Target, a DUF2262 domain-containing protein from Moraxella: MLNLFEPLEGYIGMNTHEYHNEFTGENWFAFKLTDDNQYEFLGNEGYFERSAIHDHKQMFGDWWFDEERKHVQECKDDYQKAQELFAKTNKLANIHSSDDEEIVQNDWLDEMGGDLSEQGGNWASPTYTPKAIDLKWQQDKLNITCQGKPLYFIAGVPAYHYGCSGADWIVLLYEPIDKIVVFTFDWS

Starting design, a 64-residue minibinder: MEEIFSFDDEDDESNRVKAFRNGDKVSLVPGPLLPSKYSEEQLEKLKDVITMAMKNIFFDYVYR

This is the structural model for those sequences.
Amino acid sequence: MLNLFEPLEGYIGMNTHEYHNEFTGENWFAFKLTDDNQYEFLGNEGYFERSAIHDHKQMFGDWWFDEERKHVQECKDDYQKAQELFAKTNKLANIHSSDDEEIVQNDWLDEMGGDLSEQGGNWASPTYTPKAIDLKWQQDKLNITCQGKPLYFIAGVPAYHYGCSGADWIVLLYEPIDKIVVFTFDWS
Amino acid sequence: MEEIFSFDDEDDESNRVKAFRNGDKVSLVPGPLLPSKYSEEQLEKLKDVITMAMKNIFFDYVYR
């Protein structure tokens, strides 16, 4: 069983460097899409271990830590409702409108597809990319590869609704030749 | 496993996007996503499918 991780301040993998490999780094991690269309993590399970709680309790006090856990639990409860709605209707809605049984447009996804260079932001920096990922800007063109093959921009989602209180976005990238799904985070 | 979304680019056979339901999980098989290639109905469905795939990964794996 993997340890629960709460990405405080939008940092995943920051204090688990001993578990990093070529596909995992600070705020960068990846999955293999298997032949039966399942996701297999491309790293050590220790990569997700919580390491920032002590520092946050010292800086912000016990109430802040309790608020973060409460927020993650609220997002998990919203996920369960969304999963039930999708199973019944094949559609999603804003779950935080729990009194409303009407299906409304979901706001859990901000951007979908399009040109990689136009979607670049603070996340599009080579500073923390793991060894398998090469990221370069040439003027206004962003090129990212995984194991030498191109990564495509798939989605940007508001990180808050996924329990990530410190990040603005979760970024989803995909490399279709080796079928590698890559996640990173954006912040202001 | 049930296919719940499928897009094939008429101009480029390599540009495909599919999604599958396996039990209570949604798996996305993405490709280069060029939104101008999709109808509004396809984009609405794809938005929900991508959202569920992201939620499945984060809440069932990352936060389990």

The site is a broad, largely hydrophobic surface. The target's strands contribute F31, Y39, I154, V157, I170 and F183, its helices Y79, F86 and Y162, and its loops L92, W108 and M112. The binder lays its helix across this surface, while its third strand makes a backbone hydrogen bond to the target's Y39. All structures and outcomes here are in silico predictions, not measurements.

## Trial 1: T51N

The replacement T51N, in the binder's helix, is predicted to strengthen binding. Threonine packs against the target's L92 and W108. Asparagine keeps L92, gives up W108 and hydrogen-bonds to Y162. Its amide reaches farther than the threonine hydroxyl, which may explain the gain, even though the binder's D48 loses a hydrogen bond to the target's N106. This variant becomes the running best.

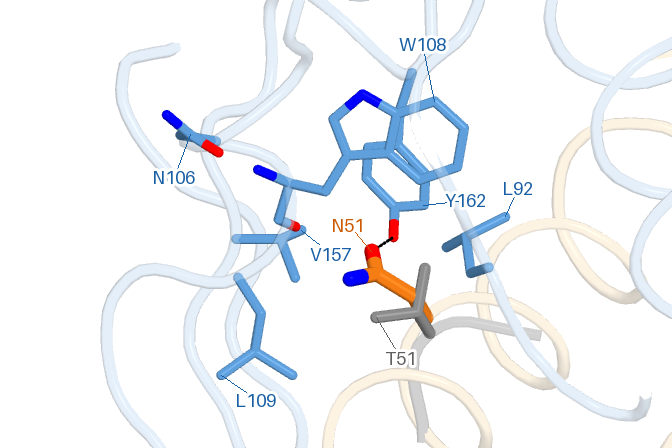
T51N among the target's L92, W108 and Y162, with the old side chain gray, the new one orange and target residues blue. Dashes in these pictures mark polar contacts in a single prediction; the description keeps to bonds found in a majority of the models.

## Trial 2: P30A

With P30A, in the binder's third strand, predicted affinity is essentially unchanged. Proline rests on the target's I154 and Y174, and alanine reaches only Y174. The binder's I50 picks up I154, perhaps making up the difference. The running best keeps its proline.

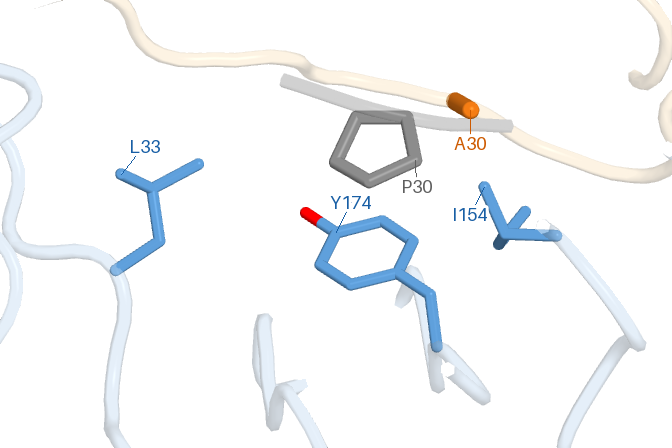
P30A beside the target's L33, I154 and Y174.

## Trial 3: M54G

M54G, in the middle of the binder's helix, is computed to be unfavorable. Methionine extends into a hydrophobic pocket made by the target's V157, Y162, I170, L172 and F183, whereas glycine only grazes Y162. The likely cost is an empty pocket, and glycine also tends to destabilize helices. M54 stays.

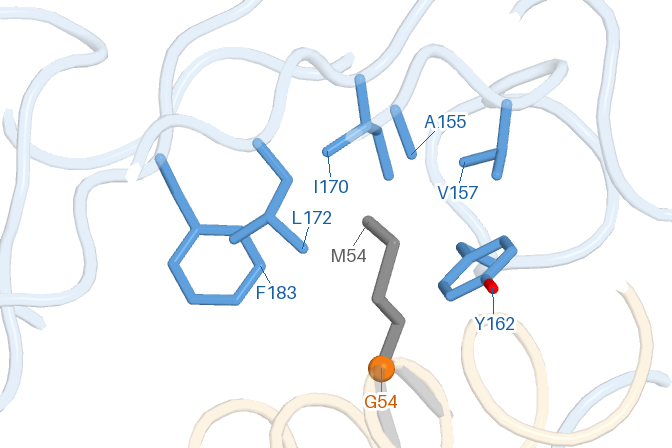
M54G and the target's V157, Y162, I170, L172 and F183.

## Trial 4: N56P and V62A

Together, the helix replacements N56P and V62A are expected to reduce affinity sharply. The binder's N56 hydrogen-bonds to the target's Y79, but proline merely packs against it. V62 lies on the target's F29 and F48, and alanine trades both for L4. A proline within a helix removes a backbone hydrogen-bond donor and can kink it, so I suspect N56P, but the pair cannot be separated. Neither is kept.

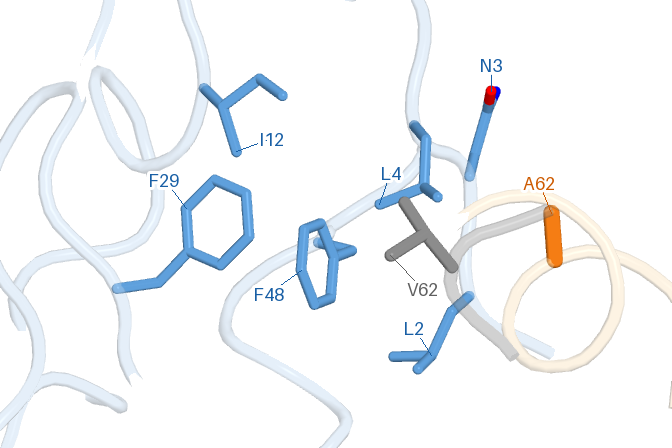
V62A near the target's L4, F29 and F48.

## Trial 5: P32W and R64V

Combining P32W, in a binder loop, with R64V, at the C-terminus, leaves predicted affinity about where it was. Tryptophan packs on the target's Y152 just as proline does, finding no new partner for its larger ring. Valine gives up arginine's salt bridge to the target's E45 and only brushes M1 and K76. Unless the two effects cancel, that salt bridge seems to add little. The running best stands.

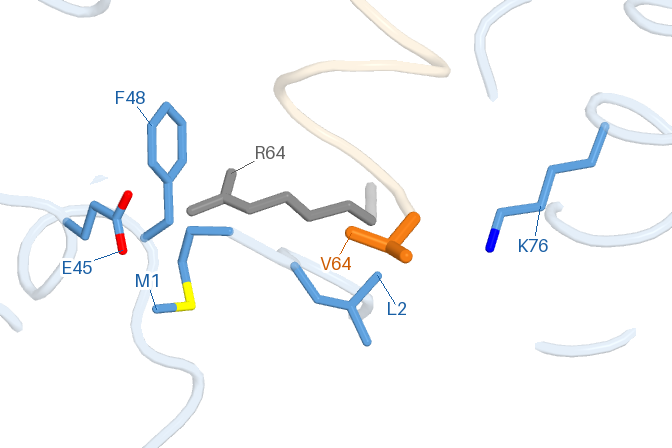
R64V with the target's M1, E45 and K76.

## Trial 6: F20N and Y61A

F20N, in the binder's second strand, and Y61A, late in its helix, are jointly predicted to weaken binding. F20 packs on the target's N37, which asparagine hardly reaches. Y61 sits among the target's F31, F41 and F48 and hydrogen-bonds to E45, while alanine retains only F31. Emptying that aromatic cluster is a plausible cause, though F20N may contribute. Both are discarded.

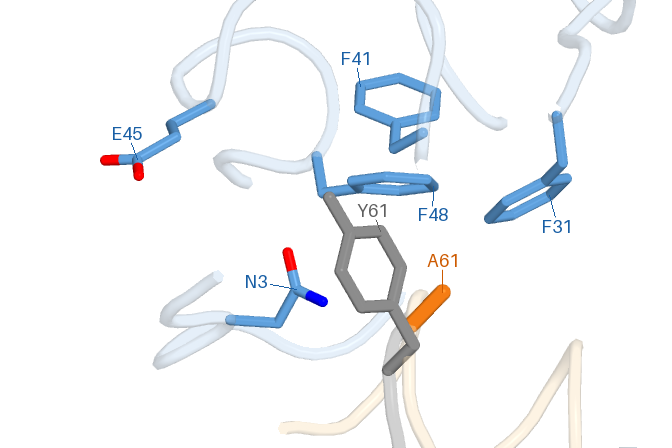
Y61A and the target's F31, F41, E45 and F48.

## Trial 7: V26I and L28E

Predicted affinity decreases steeply with V26I and L28E, both in the binder's third strand. In the running best, V26 packs on the target's F86 and the backbone of L28 hydrogen-bonds to Y39. The variant has no reliable bound structure, so its contacts cannot be read. Isoleucine might crowd the site, or the glutamate's charge might unsettle the strand. Neither goes forward.

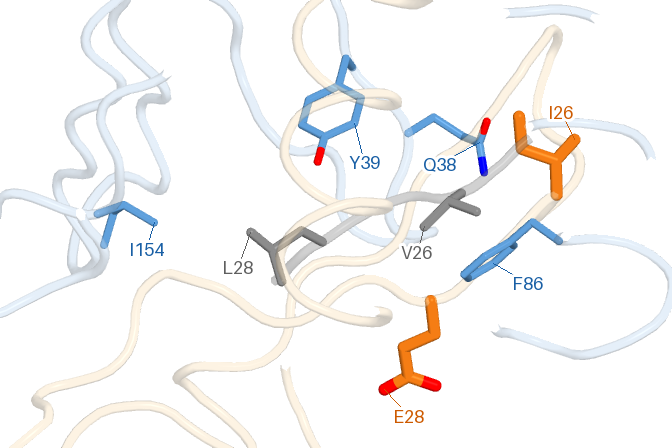
V26I and L28E laid onto the earlier design's pose, near the target's Q38, Y39, F86 and I154.

## Trial 8: M54A and Y63F

The pair M54A, in the binder's helix, and Y63F, just beyond it, is computed to be unfavorable. Alanine touches only the target's Y162, leaving the rest of methionine's pocket vacant. Phenylalanine loses tyrosine's hydrogen bond to the Y162 backbone, although it adds packing on the target's L4, P7, V72 and C164 and a backbone hydrogen bond to K76. Given the glycine result, the short side chain at 54 is the likelier cause, and Y63F alone cannot be judged. The running best is unchanged.

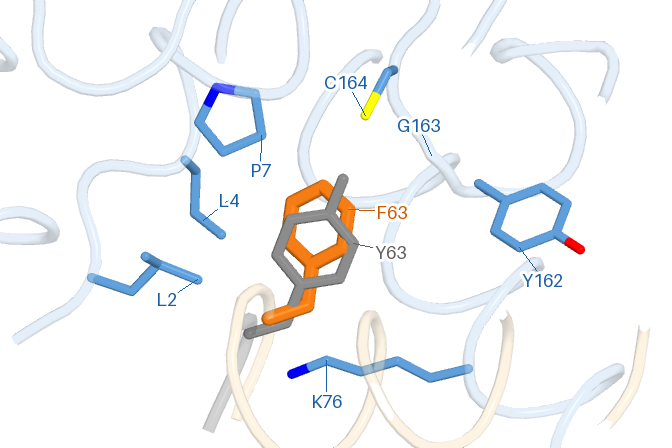
Y63F among the target's L4, P7, K76, Y162, G163 and C164.

## Trial 9: L28Q and K47Y

L28Q, in the binder's third strand, together with K47Y, in its helix, is expected to reduce affinity greatly. Beforehand, L28 bonds through its backbone to the target's Y39 and K47 packs on L109. Afterward, the complex cannot be placed with confidence. Glutamine could make the same backbone bond, so any harm at 28 presumably comes from losing the hydrophobic side chain. That would also fit L28E, but both come with a second replacement, and tyrosine at 47 may simply be too bulky. The pair is dropped.

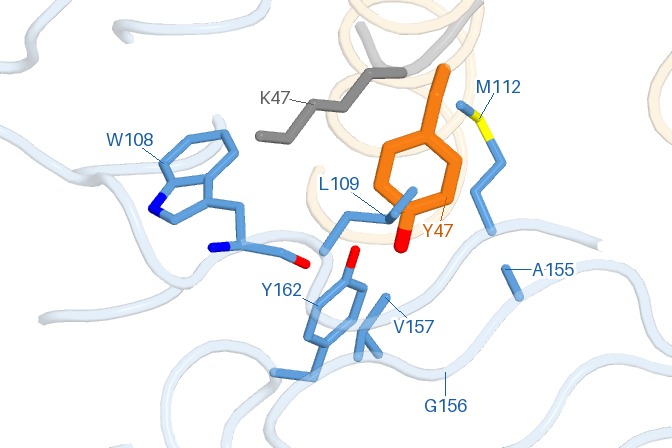
K47Y laid onto the earlier design's pose, near the target's W108, L109 and M112.

## Trial 10: L43A and D60K

When L43A and D60K are made at opposite ends of the binder's helix, predicted affinity decreases. Leucine packs on the target's M112, which alanine scarcely meets. Lysine still lies against the target's Y79 but lacks aspartate's hydrogen bond to it. Either loss, or the reversal of charge, could be responsible, and neither replacement is retained.

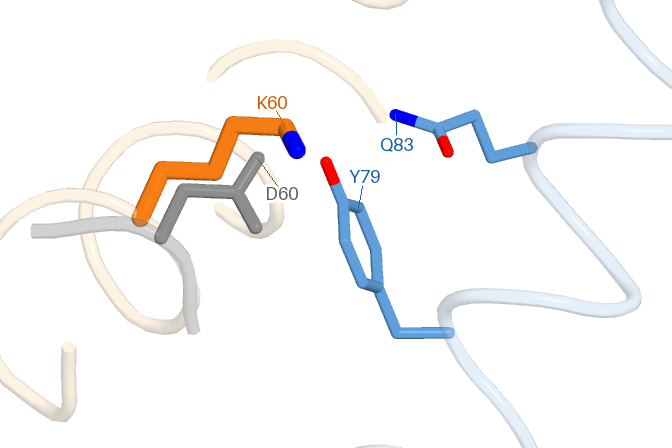
D60K beside the target's Y79 and Q83.

## Trial 11: V26N

On its own, V26N in the binder's third strand is predicted to weaken binding severely. Valine packs on the target's F86, and with asparagine no dependable binding pose emerges. A β-branched hydrophobic residue suits both a strand and an aromatic neighbor, whereas a polar amide suits neither well. This shows that position 26 is sensitive, though it does not settle whether isoleucine is tolerated. V26 remains.

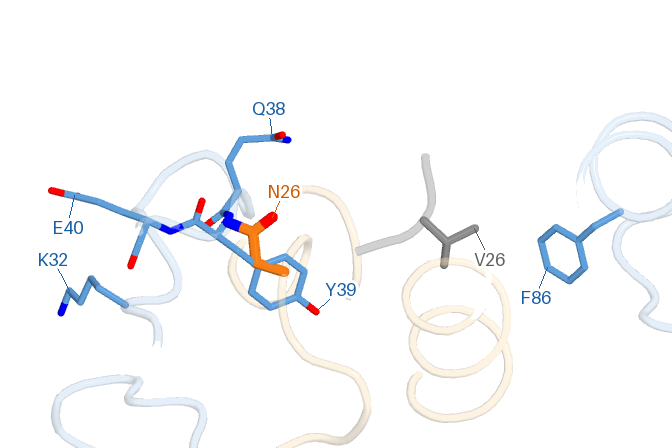
V26N laid onto the earlier design's pose, near the target's Q38, Y39 and F86.

## Trial 12: V17A and F58Y

V17A, in the binder's second strand, and F58Y, in its helix, are together expected to enhance affinity. Neither residue at 17 makes a lasting contact with the target. Tyrosine at 58 keeps phenylalanine's packing on the target's Y162, I170 and F185 but loses F29 and F183, and its hydroxyl shows no hydrogen bond. Elsewhere, the binder's M52 gains the target's Y79, and Y63 gains V72 and a hydrogen bond to the G163 backbone. The helix may be seating a little differently, but the contacts do not clearly explain the gain or assign it to one replacement. Both join T51N in the running best.

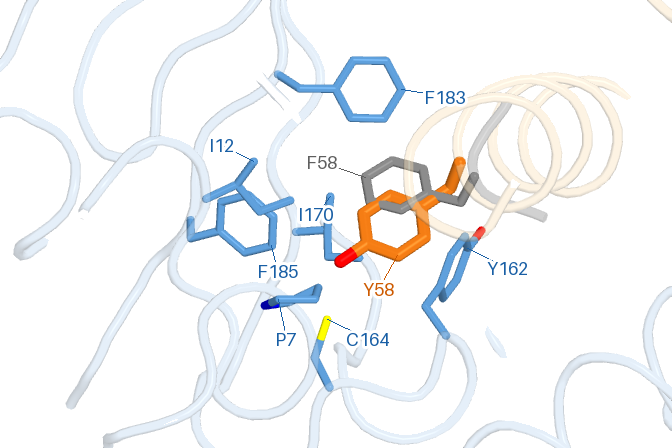
F58Y among the target's Y162, I170, F183 and F185.

## Trial 13: R16Y

R16Y, in the binder's second strand, is computed to be about neutral. Neither arginine nor tyrosine engages the target steadily, which probably explains the indifference. The binder's D60 loses its hydrogen bond to the target's Y79 at no evident cost. The replacement is not adopted.

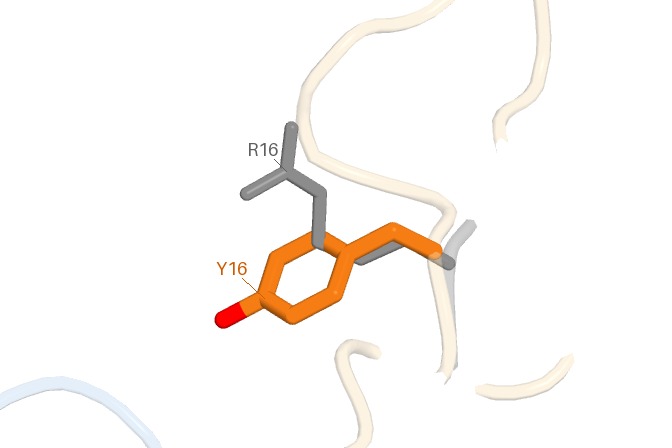
R16Y, with no target residue close enough to be drawn.

## Trial 14: D60Q

Predicted affinity holds roughly level with D60Q, late in the binder's helix. Aspartate hydrogen-bonds to the target's Y79, while glutamine makes no persistent contact, so the bond appears dispensable. In hindsight, the loss in trial 10 more likely reflects L43A or the lysine's positive charge. The running best keeps D60.

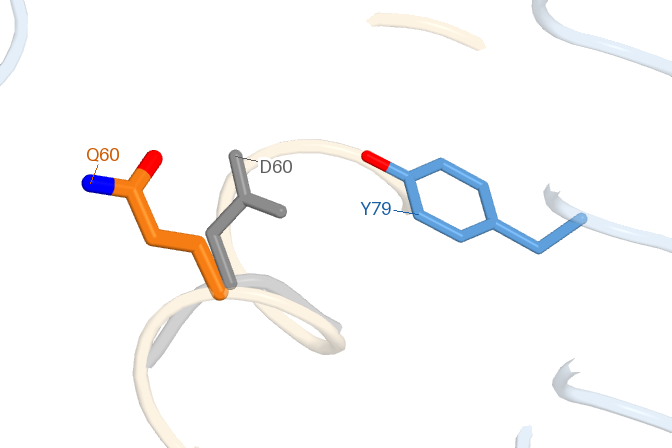
D60Q next to the target's Y79.

## Trial 15: D48F

D48F, in the binder's helix, is computed to be strongly unfavorable. Aspartate packs on the target's L92 and hydrogen-bonds to its backbone. Phenylalanine cannot make that bond and lies against Q83 and F86 instead. Meanwhile, the binder's I4 loses the target's F86, R21 its hydrogen bond to N90, and D24 its bond to Q83. The ring seems to displace the binder's sheet from the target's helix. D48 is retained.

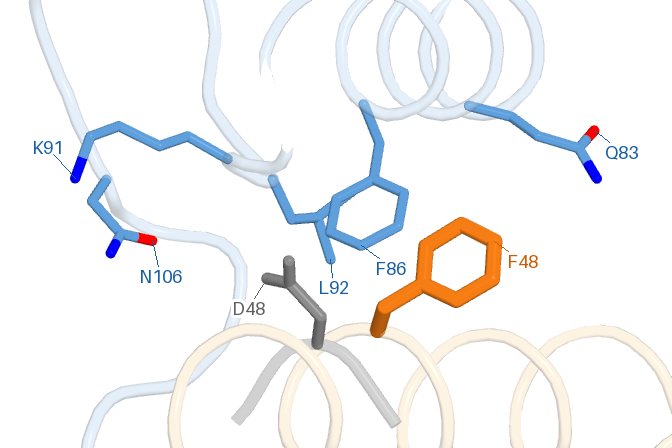
D48F with the target's Q83, F86, K91 and L92.

## The overall best design

The best design comes from trial 12 and carries V17A, T51N and F58Y: MEEIFSFDDEDDESNRAKAFRNGDKVSLVPGPLLPSKYSEEQLEKLKDVINMAMKNIYFDYVYR

Its interface is modelled with confidence, and its predicted affinity is far higher than that of the starting design.

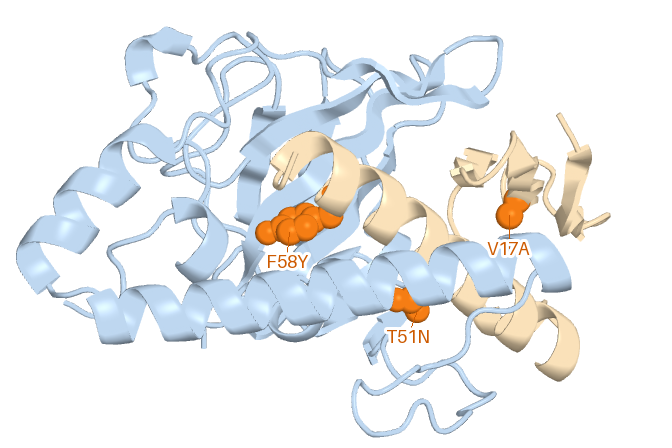
The whole final complex, with the target pale blue, the binder pale orange and the side chains that differ from the start as orange spheres.

## What this target wants

The predictions favor a hydrophobic helix face with a few well-placed polar groups. The clearest preferences on the binder are a long hydrophobic side chain at 54 for the pocket around the target's V157, I170 and L172, valine at 26 against F86, and aspartate at 48 to bond with the L92 backbone. Asparagine is preferred to threonine at 51, although its hydrogen bond to the target's Y162 is absent from the final model.

Paired replacements give weaker support for tyrosine at 58 (alongside A17), an aromatic ring at 61 among the target's F31, F41 and F48, and leucine at 28 and 43. Binder positions 16, 30, 32, 60 and 64 accept at least some change.

The predictions argue against shrinking 54, making 26 polar or putting a bulky ring at 48 and, less certainly, against polar residues at 28 or a proline within the helix.